The target was a mismatch-specific DNA glycosylase from Micrococcales, or possibly one domain of it: MLPDLLAPGLRAVFCGTAPGLASAARGHYYAGPGNRFWPFLHEAGIVPEPLGPEDDSRVLAHGIGLTDLVKTLAQSHDRGLPYDVPALAAKVAAHRPAWIAFTSKEAGMQAARWLGRPRPGLGEQGWTFEGARVFVLPSPSGRNQGRAAYDGRATRLAWWSELGRLLG

The starting design was a 74-residue minibinder: DIAEQLDIIREEVEASRGTEMYLPTLLSYLEVLPLMIKNIKKNGIKLTEEEYKAFDDLFKEIQAAVAKYRRENA

Folding the sequences together gives this model.
Amino acid sequence: MLPDLLAPGLRAVFCGTAPGLASAARGHYYAGPGNRFWPFLHEAGIVPEPLGPEDDSRVLAHGIGLTDLVKTLAQSHDRGLPYDVPALAAKVAAHRPAWIAFTSKEAGMQAARWLGRPRPGLGEQGWTFEGARVFVLPSPSGRNQGRAAYDGRATRLAWWSELGRLLG
Amino acid sequence: DIAEQLDIIREEVEASRGTEMYLPTLLSYLEVLPLMIKNIKKNGIKLTEEEYKAFDDLFKEIQAAVAKYRRENA
Repeated sequence: MLPDLLAPGLRAVFCGTAPGLASAARGHYYAGPGNRFWPFLHEAGIVPEPLGPEDDSRVLAHGIGLTDLVKTLAQSHDRGLPYDVPALAAKVAAHRPAWIAFTSKEAGMQAARWLGRPRPGLGEQGWTFEGARVFVLPSPSGRNQGRAAYDGRATRLAWWSELGRLLG
Repeated sequence: DIAEQLDIIREEVEASRGTEMYLPTLLSYLEVLPLMIKNIKKNGIKLTEEEYKAFDDLFKEIQAAVAKYRRENA
């Protein structure tokens, strides 16, 4: 299990579904083989220096938080996960980040469903989650690559870069 | 359940077969399997002899897959 990396007033909190087995075993967020989370954060301009999984606790110094919808188990796929959207809602209400960025469509869909909203596409949403603005990112997983397009954009990085521009 | 977790690893390895991620995935799980044992012990959970064997069998299976891959792509 990975501890939440949260503090009041963050620029953005990134929220996935659950940690993968490699990430959980290593004790660091997004530490699976081929995961592009850390490169994307730097390439999108969200953090000013390249970070790796071993630096995950340092994101707080850059105004970035990390959590997952499921904190009770690790799984490399999304089937049958016990999503806890109410727990996420309580965390967002307590910490009041400017943005919540879901790191996959599945994670974003769980939040949208909980609010009674249709399945979201990638990008900025027209709705808020406990007062935070919402962005849905294409998954940085190594298993989510090689596609011709991601909701009309040629690369995953294009979506991550849009978030980077919005965060300022 | 340990057996379930090891099956998930096998599924991830198999899903990477035939892609550029195959060797990185194999090498990653050679690092991860000993860490899983270490973390289970640190959390006060006792592994059975059968569970240790399951970890060891998968570790050796992945070692063999790395060796095979490297021979075939040398």

The site combined helical target residues, including Leu21, Ala22, Ala25 and Arg26, with loops bearing Pro33, Gly34 and Ser76. The binder's first helix lay against Leu21 and Ser76, and its second covered the others. Every structure, gain and loss described here was computed rather than measured. Mutations always refer to the binder, and each variant was compared with its parent, the best design up to that point.

The first variant combined p.Ile8Val, p.Glu12Phe and p.Pro24Leu, and amounted to a large predicted loss for binding. Ile8 had rested on the target's Leu21 and Glu12 had hydrogen-bonded to its Ser76, while Pro24 only grazed its Pro33. Valine has less reach and phenylalanine cannot supply that bond, but no reliable pose emerged to confirm either explanation.

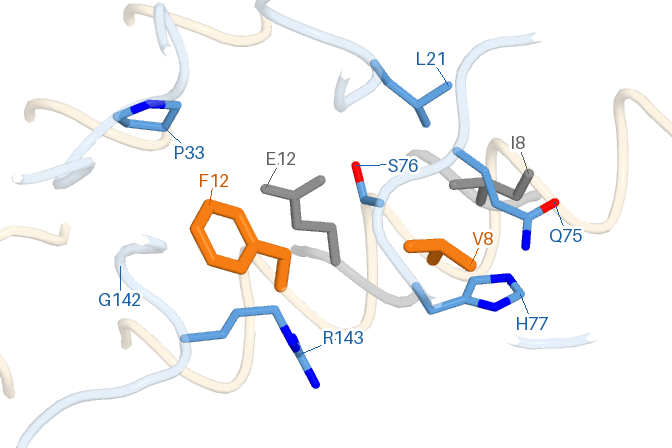
The p.Ile8Val and p.Glu12Phe mutations near target Leu21, Ser76 and Arg143, with old side chains in gray, new ones in orange and target residues in blue. Dashes in these pictures mark polar contacts in a single prediction; only those that persist from model to model count as bonds in the text.

With p.Glu12Lys, p.Ala15Val and p.Glu20Lys, the design was predicted to perform far worse than the parent. Its placement was uncertain. Ala15 had brushed the target's Arg143 and the loop residue Glu20 its Gln145, so two charge reversals may have made this end of the binder too positive for a surface bearing arginine.

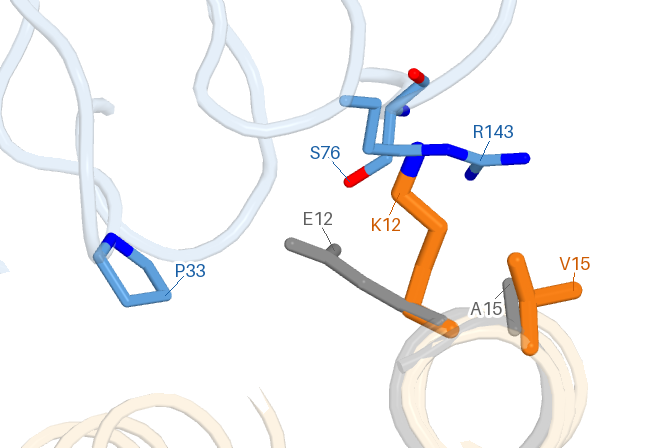
The p.Glu12Lys and p.Ala15Val mutations, overlaid on the parent's pose beside target Pro33, Ser76 and Arg143.

When p.Glu12Met, p.Thr25Ile and p.Val32Thr were introduced, the binder was expected to bind much less strongly. Glu12's carboxylate was removed, Thr25 was enlarged beside the target's Pro33, and a hydroxyl was added where Val32 had covered the target's Ala22 and Ala25. Without a dependable pose, the cost could not be apportioned.

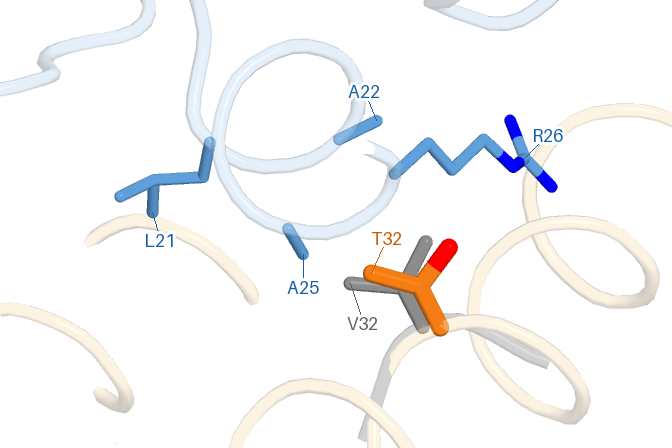
The p.Val32Thr mutation, superimposed on the parent's pose near target Leu21, Ala22, Ala25 and Arg26.

Together, p.Ile9Val, p.Ser28Gly and p.Val32Glu represented a heavy loss in computed binding. Ile9 had leaned on the target's Leu21, and Ser28 had hydrogen-bonded to its Arg26 and touched its Pro33. The variant could not be placed with confidence, possibly because it trimmed both side chains and brought a charge to the alanine patch beneath Val32.

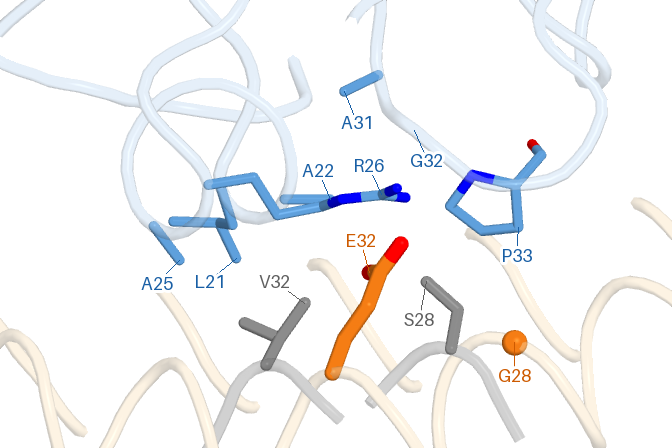
The p.Val32Glu and p.Ser28Gly mutations with target Ala22, Ala25, Arg26 and Pro33.

The variant carrying p.Glu12Asp, p.Thr25Tyr and p.Asn39Phe performed worse than the parent in the prediction, and its pose was unresolved. Aspartate kept the charge at position 12 but shortened its reach, and tyrosine added bulk near the target's Pro33. Phenylalanine could not reproduce Asn39's hydrogen bond to the backbone of target Ala25.

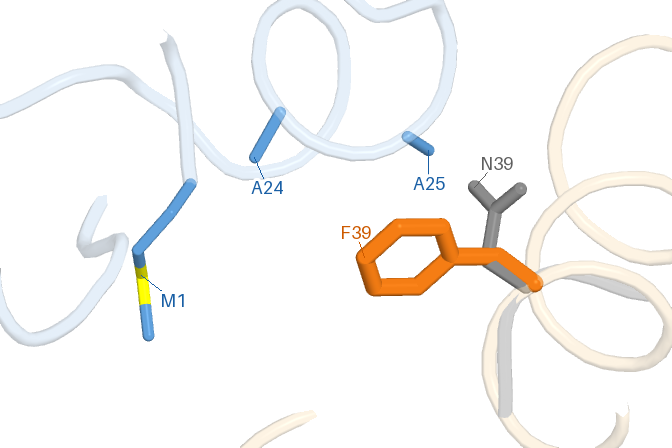
The p.Asn39Phe mutation, overlaid on the parent's pose next to target Ala24 and Ala25.

On receiving p.Gln5Arg, p.Glu20Asp and p.Met36Arg, the binder was predicted to bind far more weakly. Gln5 had lain against the target's Leu21, while Glu20 and Met36 had only skimmed its Gln145 and Ala25, respectively. No trustworthy arrangement was found, although two new arginines near nonpolar target residues seemed likelier causes than the shortened loop acid.

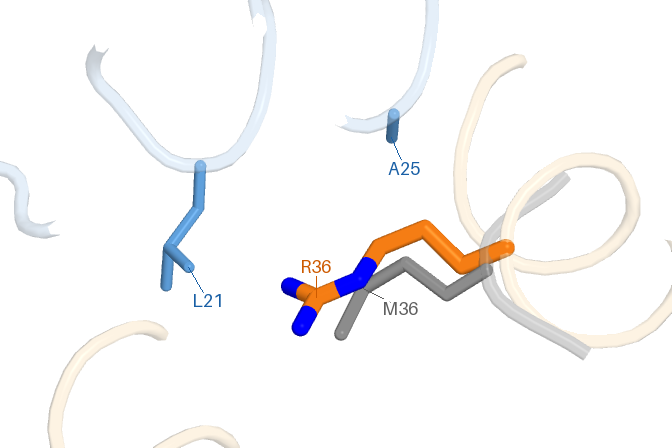
The p.Met36Arg mutation, set on the parent's pose near target Leu21 and Ala25.

The pair p.Ile8Glu and p.Ser28Asp brought a large predicted gain for binding. Glu8 kept the contact that Ile8 had made with the target's Leu21, extended to its Gln75 and His77, and hydrogen-bonded to both the backbone and side chain of its Ser76. Asp28 replaced serine's hydrogen bonding to target Arg26 with a salt bridge and stayed against Pro33. Each carboxylate had thus found a complementary partner, though their contributions could not be separated. This variant became the parent.

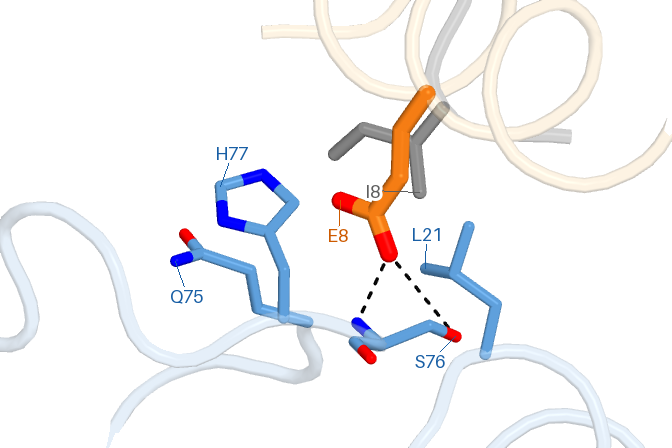
The p.Ile8Glu mutation with target Leu21, Gln75, Ser76 and His77.

Against the target, the variant with p.Glu8Leu, p.Glu20Asn and p.Asn39Gly was computed to perform far below this new parent. Its position could not be established. Leucine could not maintain Glu8's hydrogen bonding to target Ser76, glycine removed the side chain that had bonded to target Ala25, and the loop lost a negative charge near target Gln145.

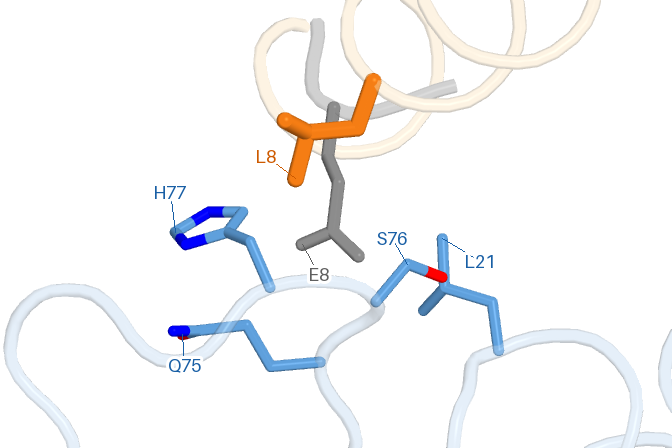
The p.Glu8Leu mutation beside target Leu21, Gln75, Ser76 and His77.

Mutated by p.Glu8Tyr and p.Glu12Arg, the binder was expected to hold the target much less tightly. In the parent, Glu8 engaged the target's Ser76 loop, whereas Glu12 now only approached its Ser76 and Arg143. No convincing pose was obtained. The aromatic ring may have fitted the loop poorly, and Arg12 may have been repelled by the target arginine.

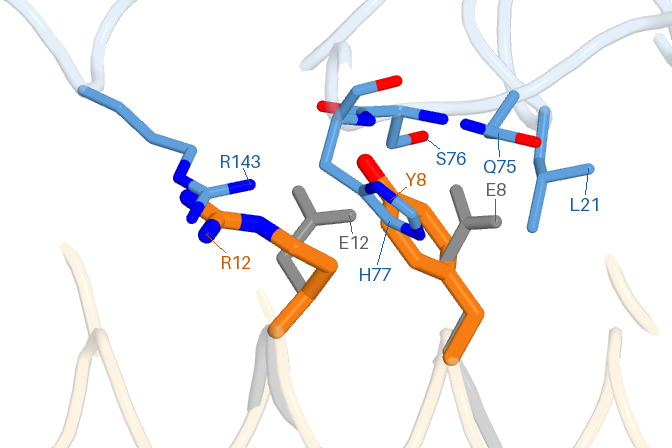
The p.Glu8Tyr and p.Glu12Arg mutations, overlaid on the parent's pose near target Ser76, His77 and Arg143.

The combination of p.Glu12Leu, p.Leu35Gln and p.Met36Glu was a substantial setback for predicted binding. All three original residues had been marginal at the interface, Glu12 near the target's Ser76 and Arg143, and the other two near its Ala25. Such light contacts did not explain the result, and the variant's own pose was unreliable.

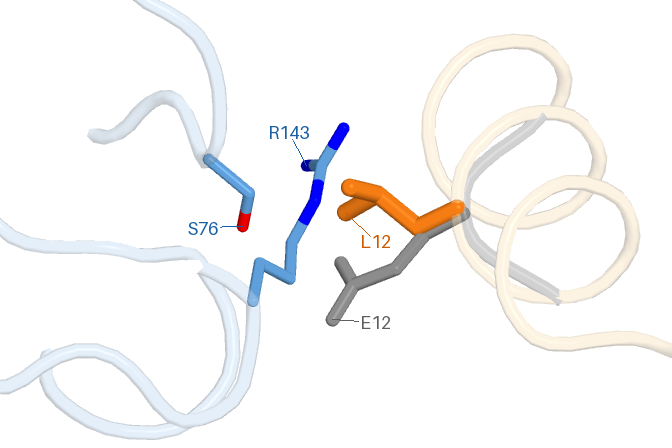
The p.Glu12Leu mutation, superimposed on the parent's pose with target Ser76 and Arg143.

A variant bearing p.Met21Glu and p.Thr25Val fared far worse than the parent in the calculations. Met21 had covered the target's Pro33 and Gly34, but glutamate made only glancing contact with its Gly34 and Gln145. Val25 sat more closely on Pro33 than threonine had. The loss of methionine's nonpolar cover was the more plausible cause, and added negative charge was evidently no guarantee of improvement.

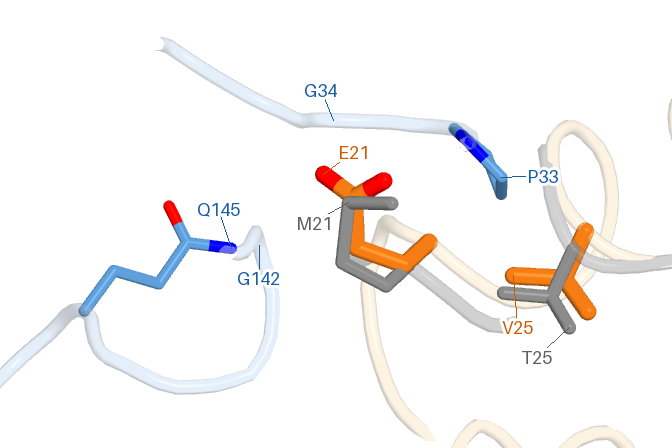
The p.Met21Glu and p.Thr25Val mutations with target Pro33, Gly34, Gly142 and Gln145.

With p.Pro24Gly and p.Asp28Glu in place, the binder was predicted to bind much less strongly. Gly24 gave up proline's faint contact with the target's Pro33, and Glu28 still touched its Arg26 and Pro33 but lacked the salt bridge. Elsewhere, binder Glu8, Glu11 and Met21 lost their interactions with target Gln75, Arg79 and Pro33, respectively. The longer acid may have had the wrong geometry, or glycine may have loosened the second helix.

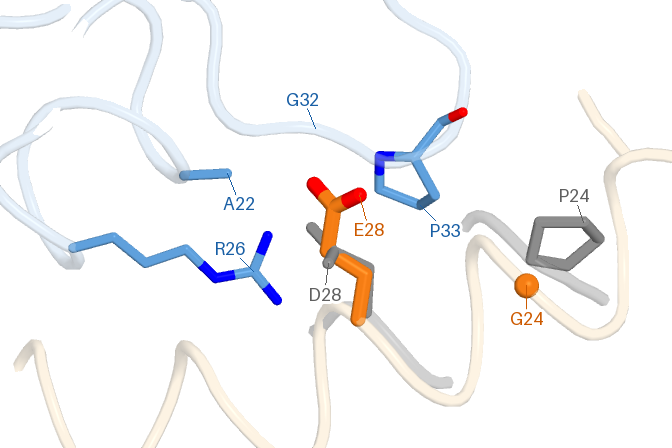
The p.Asp28Glu and p.Pro24Gly mutations near target Ala22, Arg26, Gly32 and Pro33.

Taken together, p.Gln5Glu, p.Ser16Phe and p.Thr25Val were a gain for modelled binding. Glu5 retained glutamine's contact with the target's Leu21, reached its Gln75 and hydrogen-bonded to the backbone and side chain of its Ser76. Ser16 had made no consistent contact, whereas Phe16 settled on target Gly34, Gly142 and Gln145, where the glycines presumably left room for a ring. Val25 only brushed target Pro33 and Gly34, and because it also occurred in a much poorer variant, it was unlikely to explain the gain alone.

The binder also shifted on the target. Its Glu4 met target His77 and formed a salt bridge with Arg79, and its Glu8 left Gln75 and paired with Arg143. Binder Ile9 lost target Leu21, and binder Glu11 lost its bridge to Arg79. All three mutations were carried forward.

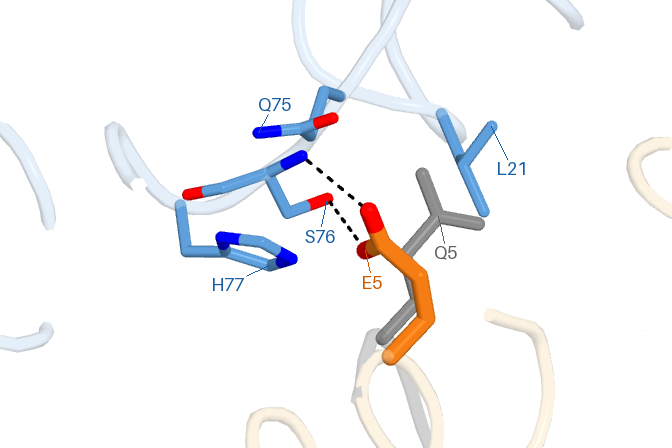
The p.Gln5Glu mutation beside target Leu21, Gln75, Ser76 and His77, with the parent overlaid on the variant's pose.

The variant adding p.Asp1Gly, p.Ala15Gly and p.Leu33Met was predicted to outperform that parent. Gly1 came lightly against the target's His77, and Gly15 kept alanine's backbone hydrogen bond to its Gln145. Binder position 33 had no persistent target contact with either side chain. Binder Glu8 gained packing against target Arg143, but these small differences did not clearly account for the improvement. This variant became the parent.

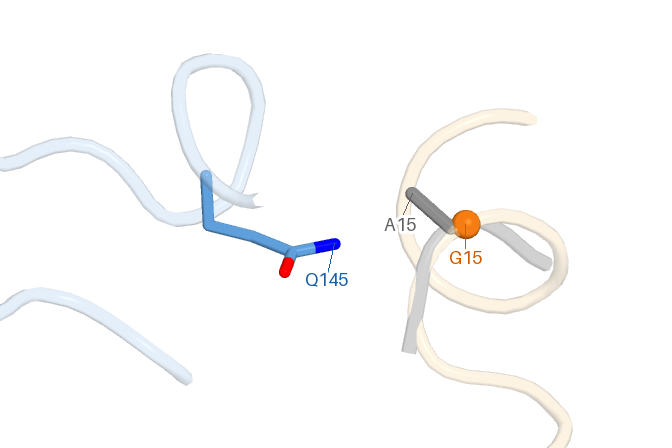
The p.Ala15Gly mutation next to target Gln145.

After p.Glu5Lys, p.Glu8Ile and p.Gly15Ala, the binder was expected to bind far less strongly. Lys5 and Ile8 both rested on the target's Leu21, without Glu5's hydrogen bonding to Ser76 or Glu8's salt bridges to Arg79 and Arg143. Ala15 merely grazed target Arg143 and lacked the bond to Gln145. As the pose moved, binder Glu4 lost target Arg79, Glu12 lost Gly142, and Phe16 traded Gly34 for Arg143, while Met21 and Val25 closed on Pro33. Since Ala15 had been present in earlier parents, the missing acids were the likelier cause, and the new packing apparently could not compensate.

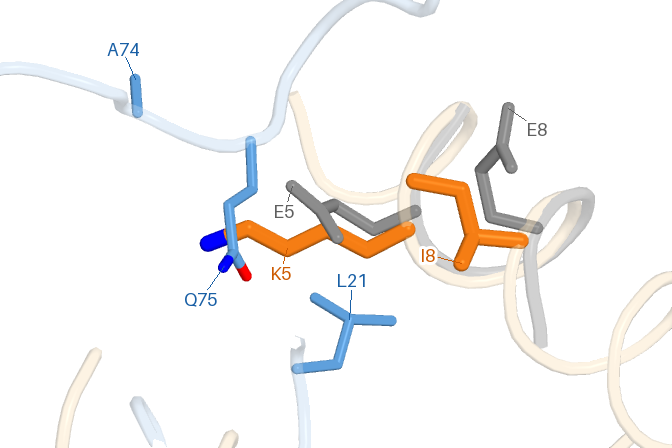
The p.Glu8Ile and p.Glu5Lys mutations near target Leu21, Ala74 and Gln75, with the parent overlaid on the variant's pose.

The best design overall carried p.Asp1Gly, p.Gln5Glu, p.Ile8Glu, p.Ala15Gly, p.Ser16Phe, p.Thr25Val, p.Ser28Asp and p.Leu33Met. It was predicted to bind far better than the starting design, with a confidently modelled interface.

Its sequence was: GIAEELDEIREEVEGFRGTEMYLPVLLDYLEVMPLMIKNIKKNGIKLTEEEYKAFDDLFKEIQAAVAKYRRENA

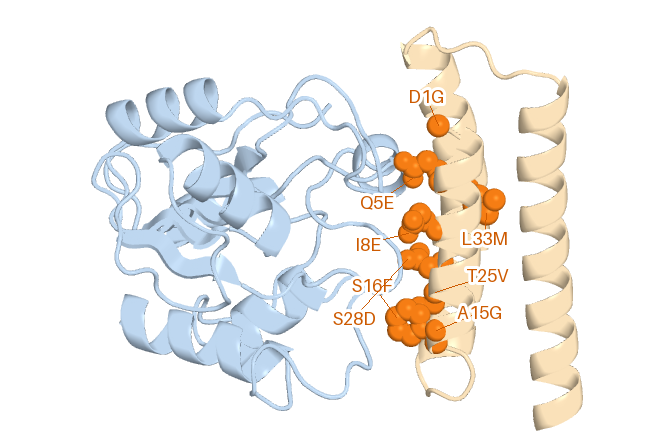
The whole final complex, with the target in pale blue, the binder in pale orange and side chains that differ from the start as orange spheres.

The predictions favored an acidic face on the binder's first helix. Glu4 engaged the target's His77 and Arg79, Glu5 its Ser76, Glu8 both its Arg79 and Arg143, and Glu12 its Gly142 and Arg143. Further along, the backbone of binder Gly15 bonded to target Gln145, and the ring of Phe16 lay on the target's glycine-bearing loops. On the second helix, a short acid at position 28 joined Glu31 in pairing with target Arg26. Binder Tyr29, Val32 and Met36 provided largely nonpolar cover across target Pro33, Ala22 and Leu21, with Asn39 resting on Ala25.

The calculations argued against positive charge at binder positions 5 and 12, hydrophobic or aromatic residues at 8, and any tested replacement of Glu12. They also disfavored polar or charged residues at 32 and 36, and glutamate at 21 or 28. Because mutations were always tested in groups, these preferences remained inferences. Overall, the predictions favored carboxylates placed to reach the target's arginines and Ser76, with nonpolar side chains over its leucine, alanines and proline.